Mutating a minibinder against an AsnC family transcriptional regulator

The target, an AsnC family transcriptional regulator from Bacilli: MDQTDKRIIALLREDSRQSYKHIAQAVHLSQPAVKERILKLIDRNAITKFTIETPVHNDEVIAFIYIKTTNCQELEIYVSQSVETIHCYRMAGTYNYCLEVHATDNLKLLEFQKSLRVFGPSQLHIITEKIR

The starting binder, 83 residues long: SLSPEEQKRIEAYLRREIKKLIRKLKKKKRPSRKDKAMVLKLFPEAYIKSLKVAREFLAALEKYFGNNKDLKRIIKFMRKKLQ

The two are predicted to dock like this:
């Protein structure tokens, strides 16, 4: 992955709906050259998916749950089907997983955290504001 | 804390879902990752809400899938948590 590819990725991170025309202008390439580079980046998993970002808003509760488990595979399988889990990160440290969790209300969030007790102890941090 | 009526309703729901899952697993030669995920969806809920039903779930998996290579790790996990 060269510097042009890194610049294309950075532009797509800012706005993934940018046209190939705008990206091509920014990186000084033709539109077909940009398209070819993006297709290669997708094909080799340098770009894995396109998604959206939403603000923290009052019709959802957003939290991070830090969990320590010795049952890593079982936790990973559980969260892979979880509608509440938006992202799951494996970490080094006291806790070995961090879950970004969205729920419709605080009760649902606490029920989800309780269900994770089978995998190990956890800490819940409710997000009150997204600054950036 | 749940009322006795709420506890009874939850246990009935969990037993129905476990029974449906066991039926689905019996129809398959090899459980997929999705099938394992269904087991791991029900077990944490049962474990927290009714150890009695969680033990029933483990017993059913051992009865029908005790020698199943694909479920061996999950059964071991469940057994360890219910000791």
């Amino acid at each position: 992955m060269d510097q042009t590819d890194k610049r294309i990725i950075a532009l797509l991170r800012e706005d993934s709906r940018q046209s190939y025309k705008h990206i091509a202008q920014a990186v000084h390439l033709s539109q077909p050259a940009v398209k070819e580079r993006i297709l290669k980046l997708i094909d080799r998993n340098a770009i894995t998916k396109f998604t959206i970002e939403t603000p923290v808003h009052n019709d959802e509760v957003i939290a991070f749950i830090y969990i320590k488990t010795t049952n890593c595979q079982e936790l990973e399988i559980y969260v892979s089907q979880s509608v509440e889990t938006i992202h799951c990160y494996r970490m080094a440290g006291t806790y070995n997983y961090c879950l970004e969790v969205h729920a419709t209300d605080n009760l649902k969030l606490l029920e989800f955290q309780k269900s994770l007790r089978v995998f190990g102890p956890s800490q819940l941090h409710i997000i009150t504001e997204k600054i950036r | 804390s749940l009322s006795p009526e709420e506890q009874k309703r939850i246990e009935a729901y969990l037993r129905r879902e476990i029974k449906k899952l066991i039926r689905k697993l019996k129809k398959k030669k090899r459980p997929s990752r999705k099938d394992k995920a269904m087991v791991l969806k029900l077990f944490p809920e049962a474990y927290i809400k009714s150890l009695k039903v969680a033990r029933e779930f483990l017993a059913a998996l051992e009865k029908y899938f005790g020698n199943n290579k694909d479920l061996k790790r999950i059964i071991k996990f469940m057994r360890k948590k219910l000791q």

The site is mostly helical. One stretch of the target presents Asn71, Gln73, Glu74, Ile77, Tyr78 and Gln81, and another presents Lys114, Ser115, Val118 and Phe119. The binder meets them with its second and fourth helices, and its Arg73 forms a salt bridge with target Glu74. All structures here are computed, and every change in binding reflects how a structure prediction model rates the interface, with nothing measured.

Each mutant is built on the running best, initially the starting design, and compared with it. Mutations are always in the binder.

1. A37Y and F77K alter both helices. Binder Ala37 makes a backbone hydrogen bond to target Gln81, while binder Phe77 rests against target Asn71, Glu74, Val118 and Phe119. The result is a large predicted loss, and the mutant cannot be placed reliably on the target. Lysine is probably a poor substitute for a ring beside Val118 and Phe119, though the bulky tyrosine may also contribute.

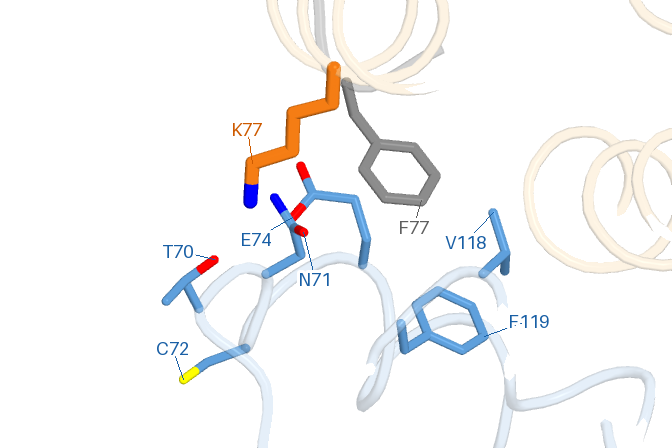
F77K overlaid on the earlier pose near target Asn71, Glu74, Val118 and Phe119, with the old side chain gray, the new one orange and target residues blue. Throughout, dashed lines are the polar contacts of just the one model drawn; the discussion ignores those that don't recur across predictions.

2. L40K and Y47R put positive charges on helix 2, where Leu40 lies against target Glu74 and Ile77 and Tyr47 covers target Val118. This mutant is a far poorer predicted binder, with no dependable docking position. Either charge may be costly beside a nonpolar side chain.

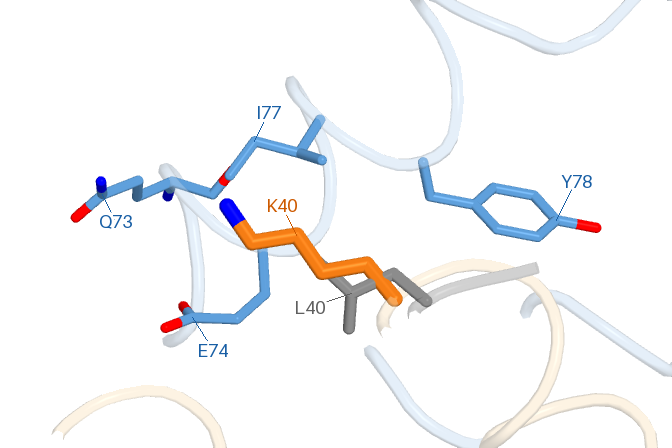
L40K overlaid on the earlier pose, with target Gln73, Glu74, Ile77 and Tyr78.

3. L40K returns with P44F. Besides the leucine's contacts with target Glu74 and Ile77, this pair affects those of binder Pro44, which nestles among target Tyr78, Ser115, Val118 and Phe119. Predicted affinity is lower, and the binding geometry is uncertain. Phenylalanine may be too large for the proline's space, but its effect cannot be separated from the lysine's.

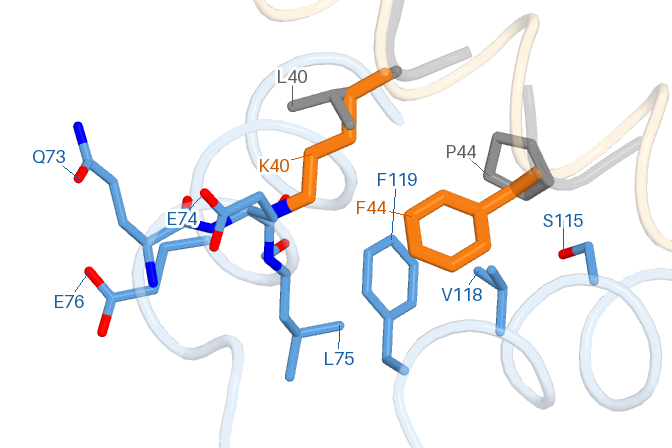
P44F and L40K overlaid on the earlier pose, with target residues including Glu74, Ser115, Val118 and Phe119.

4. K36R and K41L replace two lysines in helix 2. Lys36 only grazes target Ile77, whereas Lys41 leans on target Gln81. The pair is predicted to be damaging, and no trustworthy arrangement emerges. Since arginine keeps the charge at a marginal position, the likelier cause is leucine, which offers the glutamine no polar partner.

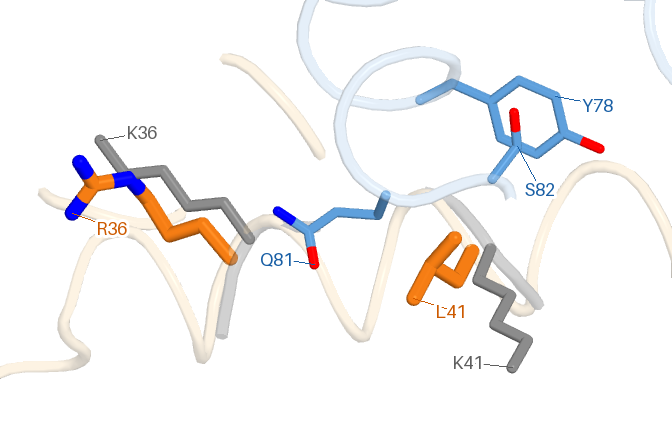
K41L and K36R, with target Tyr78, Gln81 and Ser82.

5. L40H and K41N change neighbors on helix 2, the leucine touching target Glu74 and Ile77 and the lysine touching target Gln81. The mutant is inferior by the score, and its placement is doubtful. Asparagine is polar, but may be too short to reach the target well.

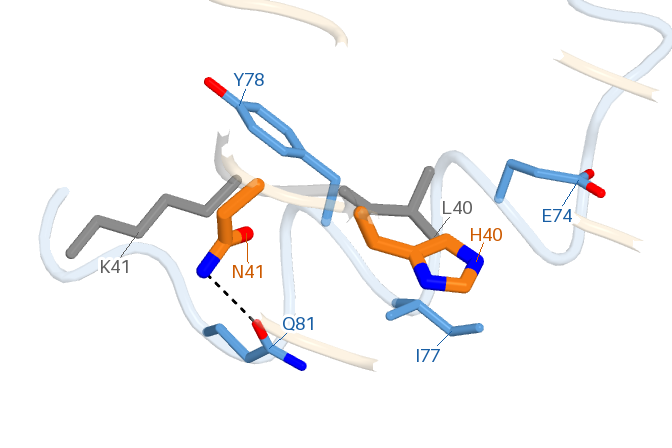
L40H and K41N, with target Glu74, Ile77, Tyr78 and Gln81.

6. M38A trims a helix 2 methionine that just brushes target Gln81. Predicted affinity is about the same. The alanine makes no consistent contact, suggesting that the methionine adds little to the interface. The mutation is not kept.

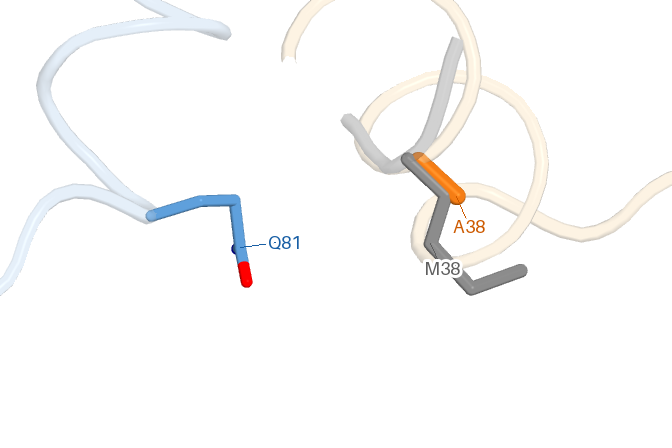
M38A, with target Gln81.

7. K36H and L40H place histidines where the binder's lysine skims target Ile77 and its leucine meets target Glu74 and Ile77. The pair is predicted to be tolerated, without displacing the running best. His36 has no lasting contact, but His40 retains the leucine's partners, perhaps because a largely uncharged ring can cover a similar surface. Elsewhere, binder Lys41 leaves target Gln81 and binder Phe43 leaves target Val118. This tolerance of His40 points toward K41N as the problem in mutant 5.

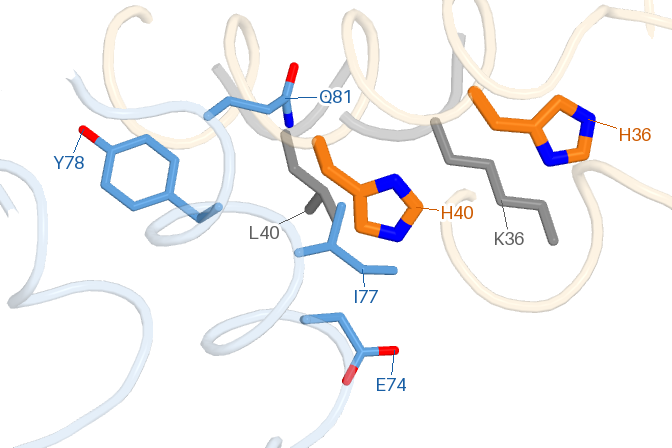
L40H and K36H, with target Glu74, Ile77, Tyr78 and Gln81.

8. N67K lies in a binder loop and I75L in helix 4, and neither original residue regularly touches the target. The score is essentially unchanged, so neither is adopted. The replacements also stay clear of the target, which likely explains the result, although binder Lys41 loses contact with target Gln81.

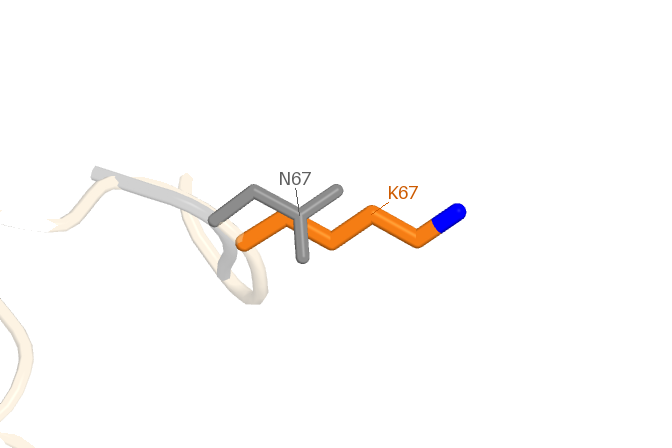
N67K, with no target residue close enough to draw.

9. A37L and K41M put larger or less polar side chains opposite target Gln81, which hydrogen-bonds to the backbone of binder Ala37 and touches binder Lys41. A predicted loss follows, leaving the complex poorly defined. Leucine may crowd position 37, as tyrosine may have, or methionine may share leucine's lack of a strong polar group at 41.

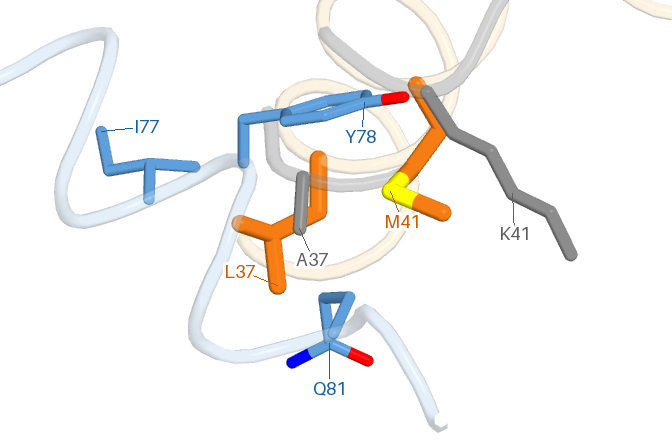
A37L and K41M, with target Ile77, Tyr78 and Gln81.

10. L40P alone replaces the binder leucine facing target Glu74 and Ile77. Predicted affinity is much lower, and the model finds no convincing fit. Proline cannot donate a backbone hydrogen bond, so it probably distorts helix 2 while also removing surface that leucine or histidine supplies.

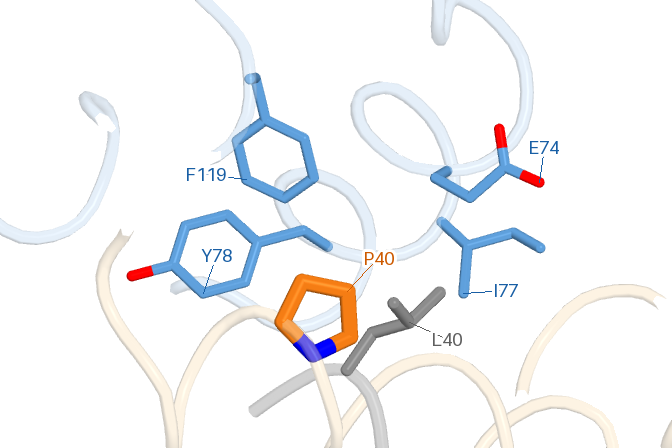
L40P overlaid on the earlier pose, with target Glu74, Ile77, Tyr78 and Phe119.

11. F43L and F77R remove two binder rings that touch target Val118, the second also reaching target Asn71, Glu74 and Phe119. The pair is predicted to be severely damaging, with no reliable bound structure. Both mutants with a positive charge at binder position 77 fare very poorly, suggesting a need for nonpolar bulk there, although each carries a second mutation.

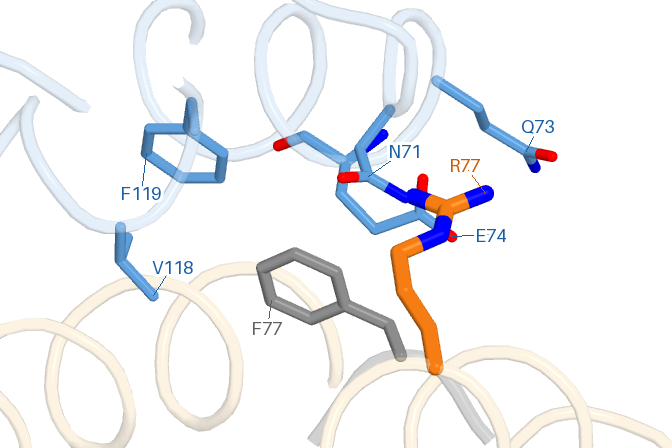
F77R overlaid on the earlier pose, with target Asn71, Gln73, Glu74, Val118 and Phe119.

12. K41H alone replaces the helix 2 lysine that rests on target Gln81. It brings a predicted gain and becomes the running best. His41 hydrogen-bonds to the backbone of target Tyr78 and sits against Tyr78, Gln81 and Ser82. A flat ring with a polar nitrogen seems to provide a combination that leucine, methionine and asparagine cannot. The surroundings shift too: binder Arg33 and Ala37 now meet target Ile77, while Ala37 loses its hydrogen bond, Phe43 parts from target Val118 and Pro44 from target Tyr78.

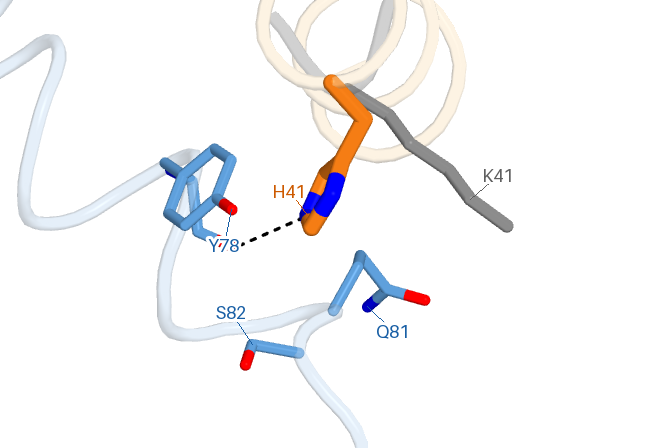
K41H, with target Tyr78, Gln81 and Ser82.

13. R33N and I48W alter widely separated parts of helix 2, where Arg33 touches target Ile77 and Ile48 touches target Lys114. The mutant is a better predicted binder, and both mutations join K41H in the running best. Asn33 makes only faint contact with Ile77, but Trp48 spreads across target Lys114, Arg117 and Val118 and hydrogen-bonds to the Lys114 backbone. The broad indole ring plausibly drives the gain, though it is not tested alone. Binder Leu40 also reaches target Tyr78, while binder Lys81 loses its hydrogen bond to the target Val118 backbone.

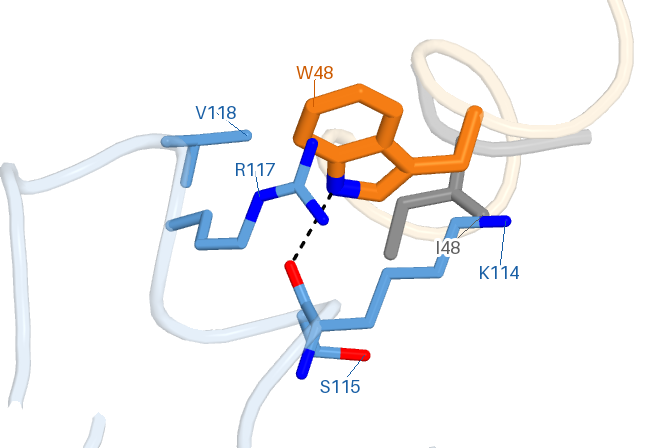
I48W, with target Lys114, Ser115, Arg117 and Val118.

14. I74A shortens a helix 4 isoleucine that is only marginally in contact with target Glu74. By the score, this mutant is inferior. Alanine keeps that faint contact, and binder Arg73 even gains packing against Glu74, so the contacts do not explain the loss. The isoleucine may support the binder's own fold.

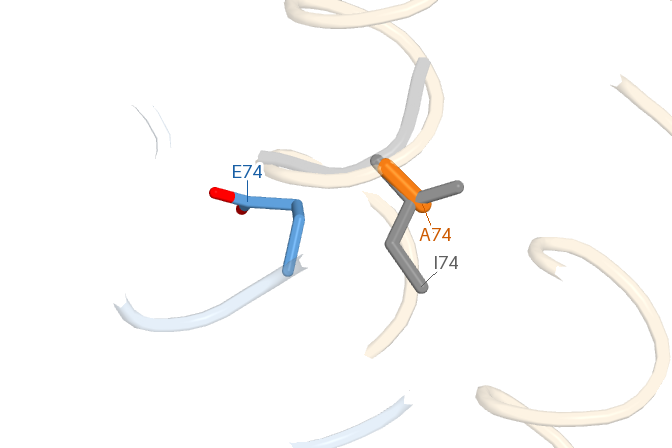
I74A, with target Glu74.

15. K34A and I74E replace binder Lys34, which now lies against target Gln81, and binder Ile74, at the fringe of target Glu74. The predicted loss is large, and the docking becomes uncertain. Glutamate removes nonpolar bulk, as alanine does, and might also repel the target's glutamate. Losing the lysine contact could add to the damage.

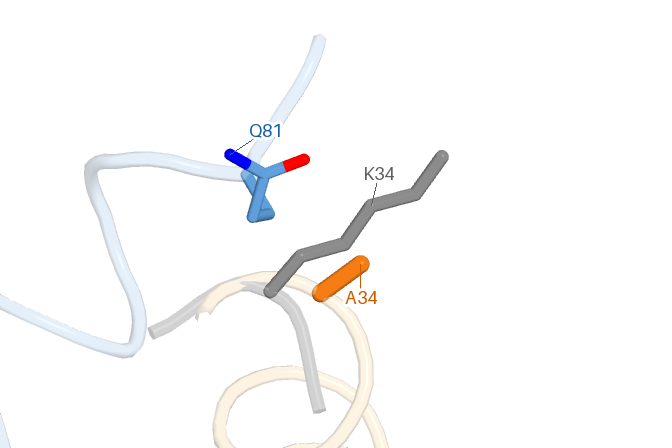
K34A overlaid on the earlier pose, with target Gln81.

16. K36L and P44A both fall in helix 2, where Lys36 now rests on target Ile77 and Pro44 on target Ser115 and Val118. The pair is predicted to be advantageous and is carried forward. Leu36 only grazes Ile77, while Ala44 fits against target Tyr78 and Ser115. Binder Trp48 shifts to lie along target Glu111, Lys114 and Ser115 and hydrogen-bond to Ser115, giving up its earlier bond and its contacts with Arg117 and Val118. Alanine may make the helix more regular while staying compact, unlike phenylalanine, but neither mutation is isolated.

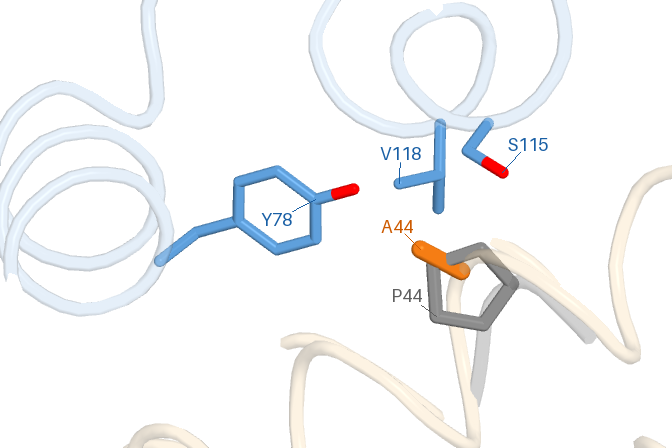
P44A, with target Tyr78, Ser115 and Val118.

The overall best is mutant 16, carrying R33N, K36L, K41H, P44A and I48W. It is a far better predicted binder than the start, and its interface is modelled with confidence.

Its sequence: SLSPEEQKRIEAYLRREIKKLIRKLKKKKRPSNKDLAMVLHLFAEAYWKSLKVAREFLAALEKYFGNNKDLKRIIKFMRKKLQ

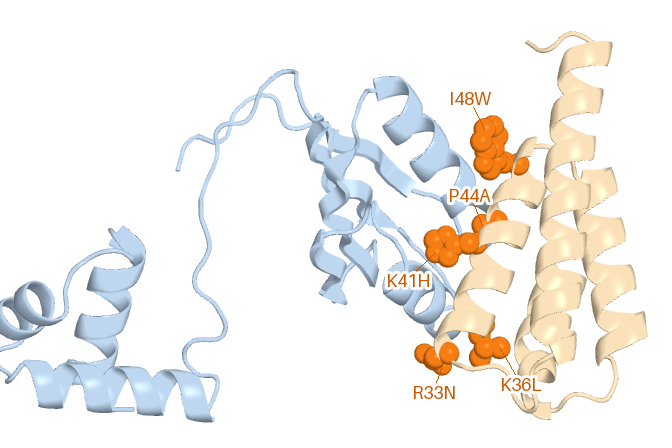
The final complex, with the target pale blue, the binder pale orange and side chains that differ from the start as orange spheres.

Against this target, the predictions favor aromatic cover around Val118, supplied by binder Phe43, Tyr47 and Phe77, and an uncharged residue such as leucine at binder position 40, facing target Glu74, Ile77 and Tyr78. Histidine at 41, able both to pack and to hydrogen-bond at target Tyr78, is the best-supported single improvement. Paired mutations also point to alanine at 44 and tryptophan at 48, near target Ser115. The best design keeps a small Ala37, the Ile74 at the interface's edge, and two polar anchors that are never mutated: binder Arg73 on target Gln73 and Glu74, and binder Lys81 on target Asn71 and the Val118 backbone.

The predictions argue against proline at binder position 40 and alanine at 74. Less firmly, because the evidence comes from pairs, they disfavor positive charge at 40, 47 or 77, bulk at 37 or 44, glutamate at 74, and leucine, methionine or asparagine at 41.